Tuning a minibinder against Csm2, mutation by mutation

Csm2 is a small subunit of the bacterial type III-A CRISPR interference complex. Here it is the target of a 73-residue minibinder with two helices joined by a loop.

Target sequence: MTYPQNSQGSRRQQGSSDRDQAPPIKLDDIKFGKEIDANLFADIAQAKAKTIAKEGRGRKNRSTQLRKFYDELVMWHDKVFEHGVDREAKYKELAPFIKMLCAKVAYAKGRDHVSDGFEKLFTHVIRAINDSDTLKQAKLFIEAFMGFYKAVEEK

Starting binder sequence: EEEEEEEERRRRREMLIKKAAKQALEYLEELEAMFEKLEEGDGAFSPEDRKKFDEIFEKFDELMEKVKEVVLQ

Predicted structure:
Amino acid sequence: MTYPQNSQGSRRQQGSSDRDQAPPIKLDDIKFGKEIDANLFADIAQAKAKTIAKEGRGRKNRSTQLRKFYDELVMWHDKVFEHGVDREAKYKELAPFIKMLCAKVAYAKGRDHVSDGFEKLFTHVIRAINDSDTLKQAKLFIEAFMGFYKAVEEK
Amino acid sequence: EEEEEEEERRRRREMLIKKAAKQALEYLEELEAMFEKLEEGDGAFSPEDRKKFDEIFEKFDELMEKVKEVVLQ
């Protein structure tokens, strides 16, 4: 039985729920830029990890699936921050591919590998990137998230 | 002369990366159009639309892997 969840319109899932009425993940406390919340890489990341682990219910959001997105973000980050390169020029060159990670996570959601909440979380993080500094903050946030996720997943 | 050859390689690499980004955006536009069609209709992909979606995404993913190979050199 395959329901293409999240790929259909909103009416069917909002009108008659399957007892699964978890509130949408909150994303507005995840901000990058010149000033960042002191808890961004701690309590905020941990709260998101707990939410995403609950949404997976042992079937979606397997650590191996989520790690693919983290590893790819790290790969782009490391190329931008490579020793001896102009970070902003390199970021501008690679930005389209960094932003295209949103398509990969949307596809993973459509295949039921990740939850709607993770898709929204990751997309929000990627969309908040606009230079090399915010790219680094995004990478650090997902890194912290994955660390907390591993701890919650084991529980 | 060696400086000229290195500069030529960088320029060629940048052109390949820009070309790949353009192609990847075209694939993304196709995928987004299919998602919008699905949301508008409130339905699931038909088997044919599912196959088409998967084919486009596979091409997109292959292109991204090739870009990673160029970038990691």

The site is a helical surface of Csm2 that runs from Glu72, Met75, Trp76 and Lys79, across Pro96, Phe97 and Met100, to Ala103, Lys104, Tyr107 and Arg111. Every structure here is computed, and every effect on binding is a judgment drawn from a predicted interface, with nothing measured. Each variant mutates the best binder so far, called the template, and is compared with it. The starting binder is the first template, and it has no reliable modelled position on the target.

The first variant combines I17E in helix 1 with V71I in helix 2. What the pair does to predicted binding is weaken it. Neither version docks convincingly, so contacts cannot explain the difference, and the template stays.

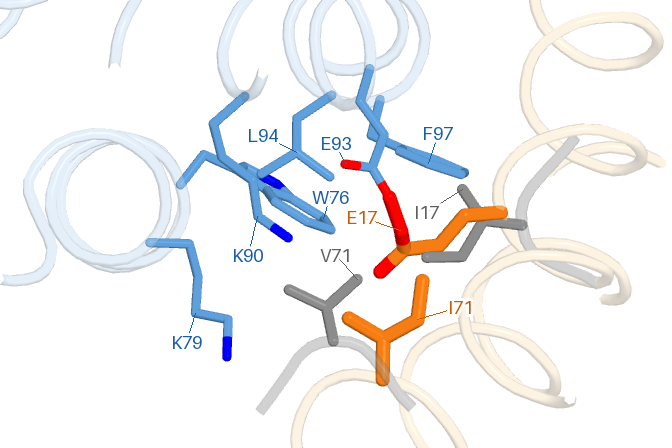
I17E and V71I near the target's Trp76, Lys79, Glu93 and Phe97, with old side chains gray, new ones orange and target residues blue. Throughout, dashed lines are the polar contacts of just the one model drawn; the text counts only contacts that most of the models share.

With M64E in helix 2, engagement with the target likely intensifies. The binder now settles into a defined position, where Glu64 rests against the target's Trp76 and forms a salt bridge with its Lys104. Methionine offers no such charge pairing, which may help place the helix despite the like charge of the target's nearby Glu72. This variant becomes the template.

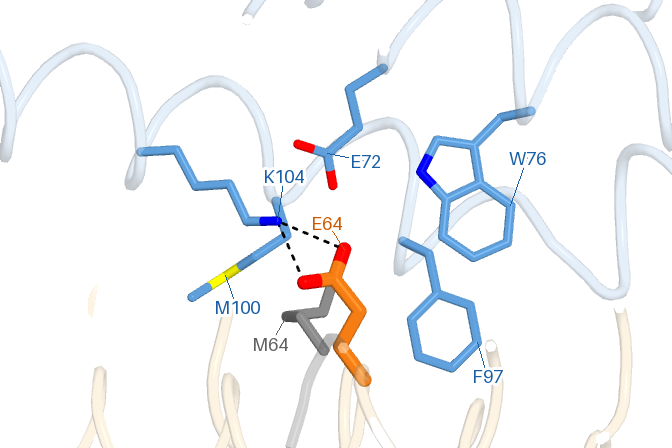
M64E with the target's Glu72, Trp76 and Lys104.

Here is what F60Y and V71L, both in helix 2, do together: they raise predicted affinity by a large margin. Tyr60 keeps phenylalanine's contacts with the target's Phe97 and Met100 and also reaches its Lys104. Leu71, like valine, lies against the target's Lys79 and shares a backbone hydrogen bond with it. Farther along, the binder's Leu31 meets the target's Ala103, and the binder's Phe35 and Phe45 close on the target's Tyr107. This broader packing probably outweighs a lost salt bridge from the binder's Lys68 to the target's Glu72. Neither mutation can be credited alone, and both enter the template.

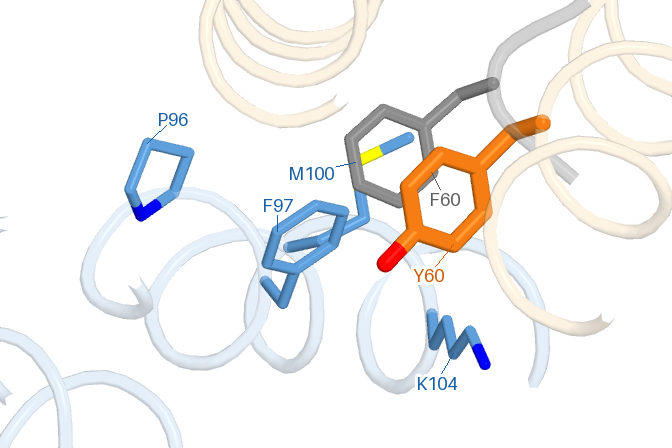
F60Y with the target's Phe97, Met100 and Lys104.

Set against that template, F35Y in helix 1 is predicted to be far worse. Phe35 covers the target's Ala103, Ala106 and Tyr107, whereas tyrosine only grazes Ala106, and the binder's Ala21, Leu31 and Phe45 also lose contacts. The added hydroxyl probably fits poorly in this close, nonpolar patch. Phe35 stays.

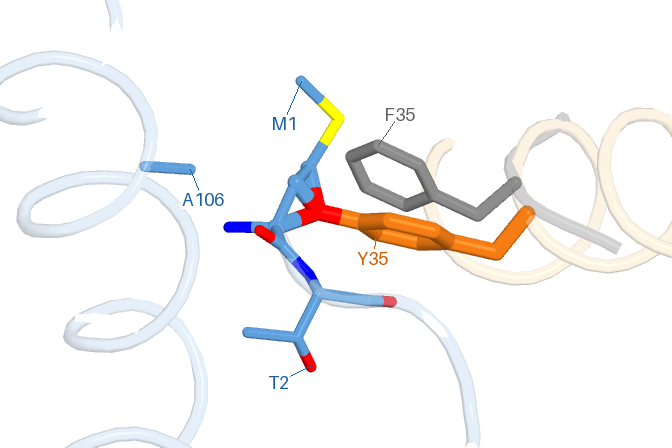
F35Y with the target's Met1, Thr2 and Ala106, the old binder overlaid on the new pose.

What F57S in helix 2 does to computed binding is weaken it sharply. Phe57 spans the target's Ala103, Lys104 and Tyr107, while the small, polar serine holds no lasting contact. The binder's Phe35 and Phe45 also leave the target's Tyr107, suggesting that these rings support one another as a cluster. The mutation is dropped.

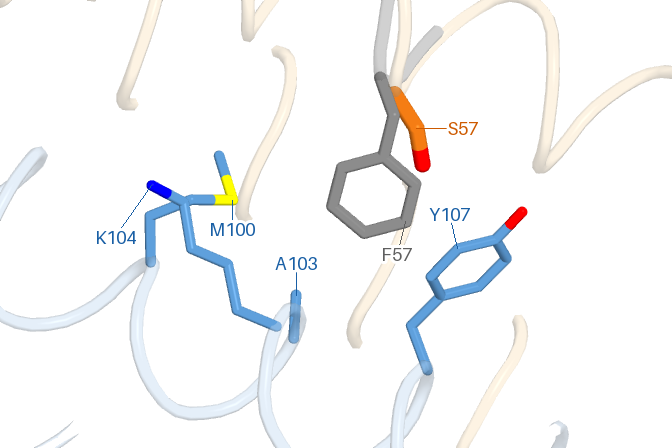
F57S with the target's Met100, Ala103, Lys104 and Tyr107.

With F45L in the loop, engagement likely fades a great deal. Phe45 lies on the target's Tyr107 and Gly110, but leucine keeps hold of neither, and the binder's Phe35 and Arg50 lose packing too. Glycine leaves a flat stretch of helix exposed, which may suit a broad ring better than a shorter, branched chain. Phe45 is retained.

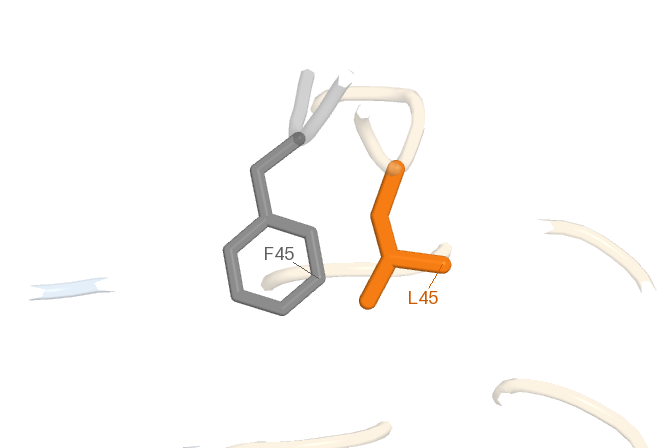
F45L, with the old binder overlaid on the new pose and no target residue near enough to draw.

Here is what F53L in helix 2 does: it leaves predicted affinity about unchanged. Leucine sits against the target's Tyr107 as phenylalanine does, with small gains and losses elsewhere. Hydrophobic contact seems sufficient at this position, even without a ring. A tie does not replace the template.

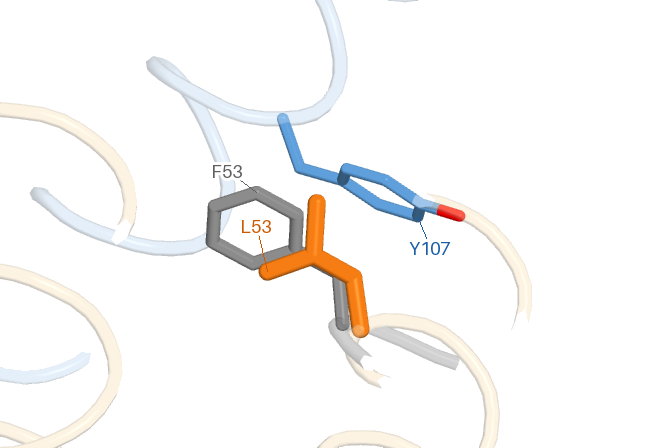
F53L with the target's Tyr107.

K68E in helix 2 is predicted to be roughly equivalent to the template. Lys68 leans on the target's Met75 and Trp76, and glutamate keeps only Met75. Since reversing the charge matters so little, the positive charge probably contributes little here. The template keeps Lys68.

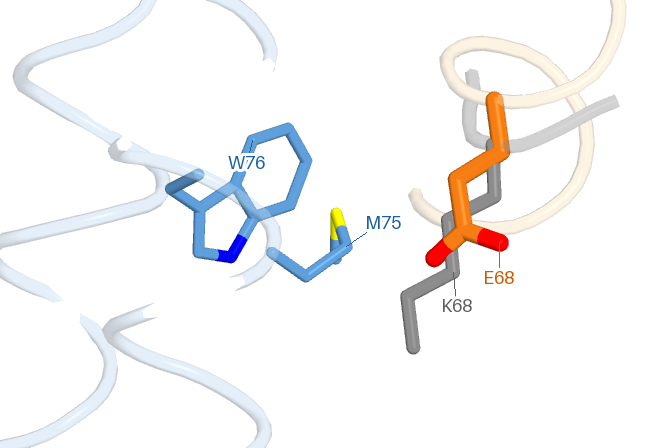
K68E with the target's Met75 and Trp76.

What R50Y in helix 2 does to modelled binding is leave it much as it is. Arg50 hydrogen-bonds to the target's Tyr107 and lies against both that residue and the similarly charged Arg111. Tyrosine keeps just the packing on Tyr107. Relief from repulsion may offset the lost contacts, and the mutation is not adopted.

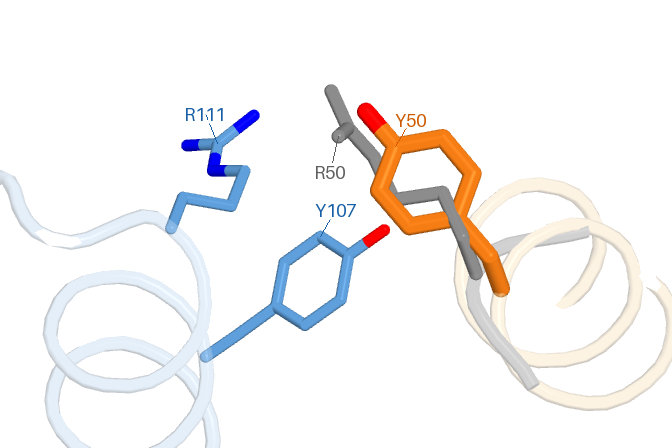
R50Y with the target's Tyr107 and Arg111.

When E14H in helix 1 joins R50Y, engagement likely remains steady. Glu14 only brushes the target's Glu93, whereas histidine hydrogen-bonds to it. Tyr50 now contacts the target's Tyr107 and Arg111 and bonds to the backbone of its Gly110. These bonds bring no clear gain, perhaps because exposed polar groups bond just as well to water. Neither mutation is kept.

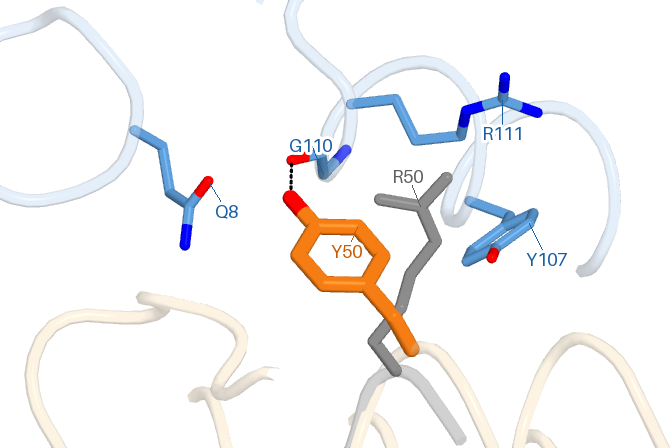
R50Y with the target's Tyr107, Gly110 and Arg111.

Here is what A21Y in helix 1 does: it lowers predicted affinity steeply. Ala21 nestles against the target's Pro96 and Phe97, and with tyrosine there the binder no longer docks reliably. The helix probably passes too close to the target to admit a large ring. Ala21 stays.

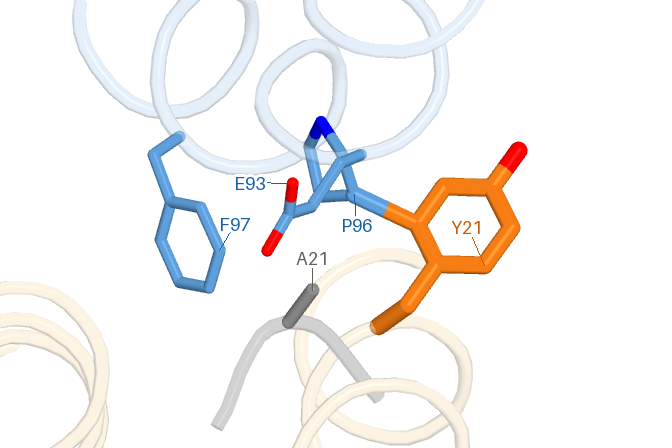
A21Y with the target's Glu93, Pro96 and Phe97.

Relative to the template, F35M in helix 1 with F53W in helix 2 is predicted to be worse. Met35 keeps the target's Ala103 and Ala106 but loses its Tyr107. Trp53 keeps that tyrosine and adds Ala103, while the binder's Arg50 leaves the target's Arg111. The aromatic cluster may fit less well, though the cost cannot be assigned to either mutation. Both are discarded.

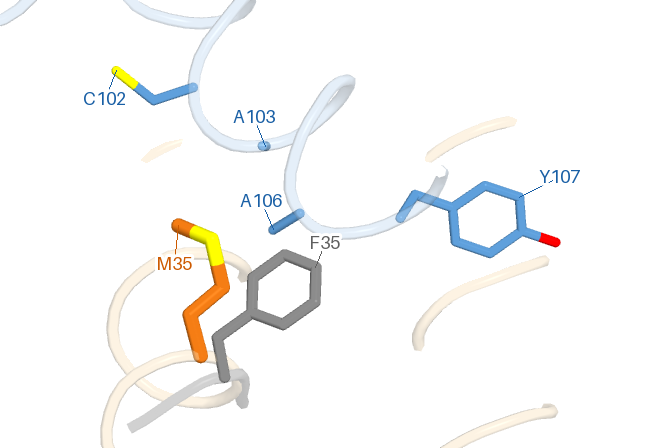
F35M with the target's Ala103, Ala106 and Tyr107.

What F57W and V67A in helix 2 do to predicted binding is weaken it greatly. Trp57 touches the same target residues as phenylalanine, but the binder's Phe45 comes away from the target's Tyr107 and Gly110. Ala67 keeps valine's contact with the target's Phe97 and loses the one with its Trp76. Crowding at one position, a gap at the other, or both could be responsible. The template stands.

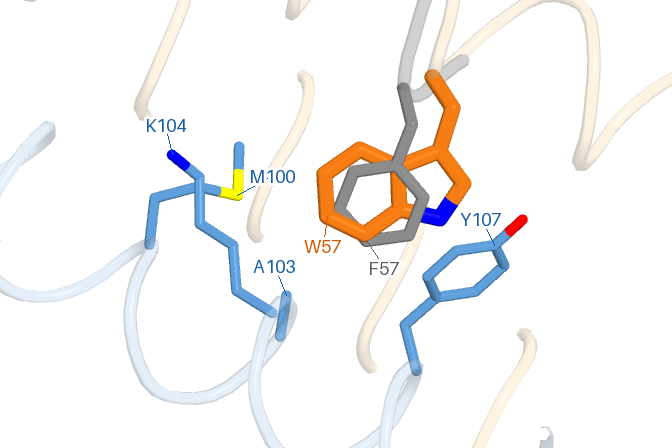
F57W with the target's Met100, Ala103, Lys104 and Tyr107.

With E64W in helix 2, engagement likely fades. Tryptophan spreads over the target's Glu72, Met75, Trp76 and Lys104 but cannot form glutamate's salt bridge, and helix 1 trades some contacts for others. Glutamate has now outperformed both methionine and tryptophan, suggesting that charge pairing matters more here than hydrophobic bulk. Glu64 remains.

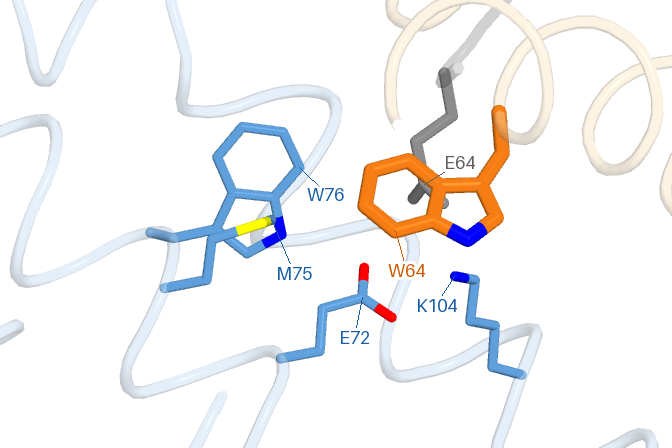
E64W with the target's Glu72, Met75, Trp76 and Lys104.

Here is what F57Y in helix 2 does: it keeps predicted affinity about level. Tyrosine preserves the packing on the target's Ala103, Lys104 and Tyr107. The binder's Glu39 gains a salt bridge to the target's Arg127, while other helix 1 contacts slip. Unlike position 35, this position appears to have room for a hydroxyl, but the template keeps Phe57.

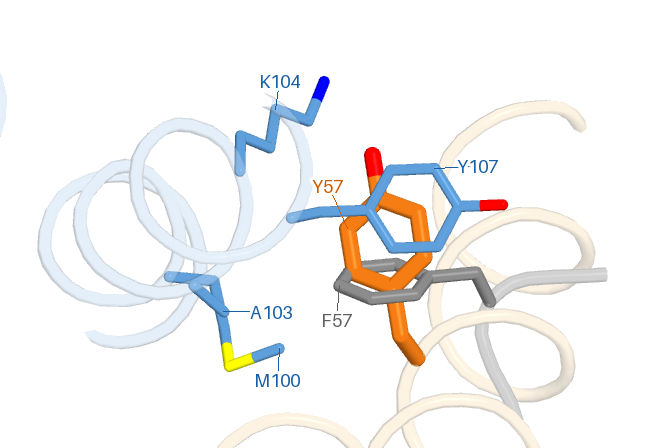
F57Y with the target's Met100, Ala103, Lys104 and Tyr107.

K68V in helix 2 is predicted to be on a par with the template. Valine retains lysine's contact with the target's Met75 and gives up the one with its Trp76. Positive, negative and nonpolar side chains all fare alike, so this position seems permissive. The template is unchanged.

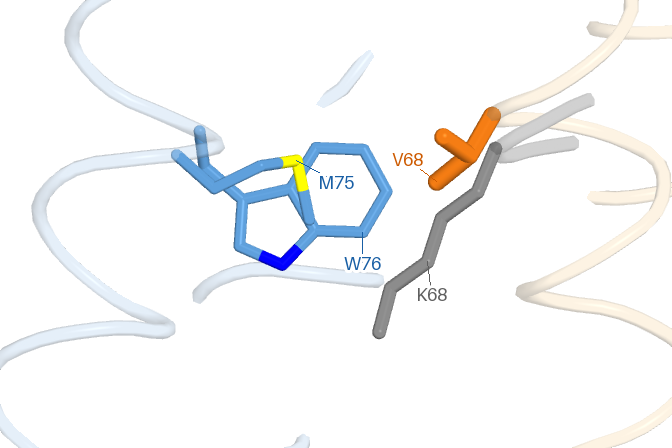
K68V with the target's Met75 and Trp76.

What L72N, at the end of helix 2, does to predicted binding is strengthen it. Leucine hardly reaches the target's Lys79, whereas asparagine hydrogen-bonds to it, and the binder's Leu71 gains contact with the target's Leu94. A polar amide is a natural partner for lysine and may secure the helix tip. This variant becomes the template.

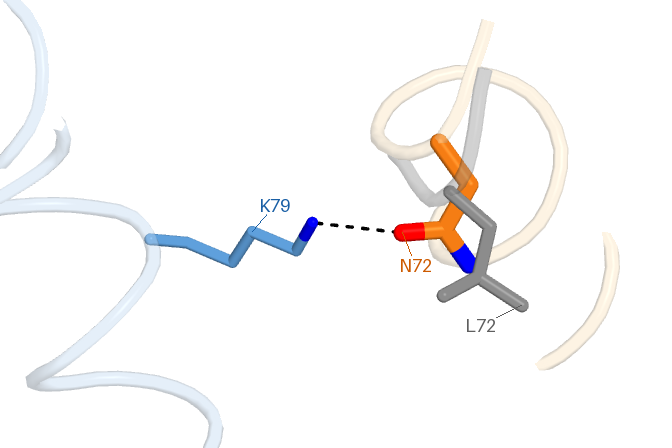
L72N with the target's Lys79.

With L25D and E40Q in helix 1, engagement likely remains steady. Asp25 touches the target's Pro96 just as leucine does, and neither glutamate nor glutamine at position 40 makes a lasting contact. Position 25 may be exposed enough to tolerate a charge. Neither mutation is carried forward.

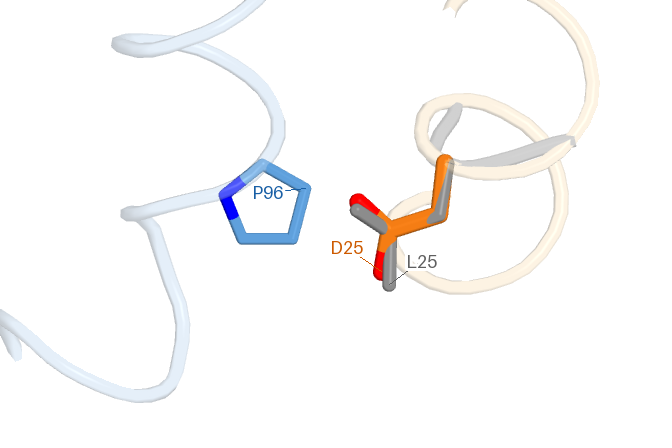
L25D with the target's Pro96.

The best design overall carries F60Y, M64E, V71L and L72N. It is predicted to bind far better than the starting binder, and its interface is modelled with confidence.

Final binder sequence: EEEEEEEERRRRREMLIKKAAKQALEYLEELEAMFEKLEEGDGAFSPEDRKKFDEIFEKYDELEEKVKEVLNQ

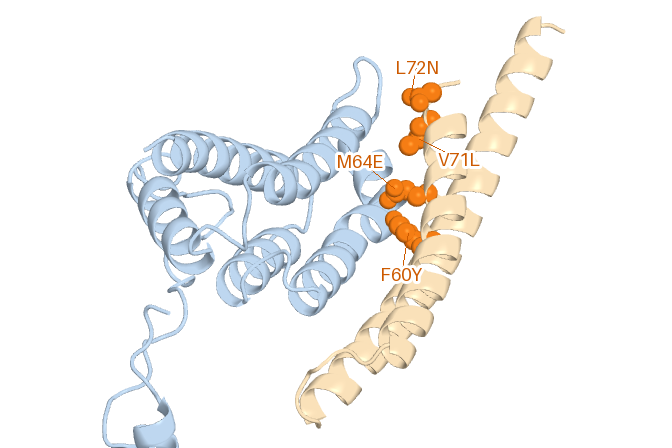
The final complex, with the target pale blue, the binder pale orange and the side chains that differ from the start as orange spheres.

For this target, the predictions favor an aromatic cluster around its Ala103 and Tyr107. The binder does best keeping phenylalanine at 35 and 45 and phenylalanine or tyrosine at 57, while leucine suffices at 53. In the middle of the site, the favored design lays its Leu28, Leu31 and Tyr60 on the target's Met100 and keeps a small residue, Ala21, facing the target's Pro96 and Phe97. Its Val67 bridges the target's Trp76 and Phe97, and its Leu71 meets the target's Lys79 and Leu94, although the roles of positions 60, 67 and 71 are never tested singly.

The predictions also favor polar partners for two target lysines: the binder's Glu64 for Lys104 and its Asn72 for Lys79. Binder positions 14, 25, 40, 50 and 68 appear tolerant of the substitutions tried. The changes to avoid are a bulky ring at 21, a hydroxyl on the ring at 35, loss of the ring at 45 or 57, and a hydrophobic side chain in place of the charge at 64.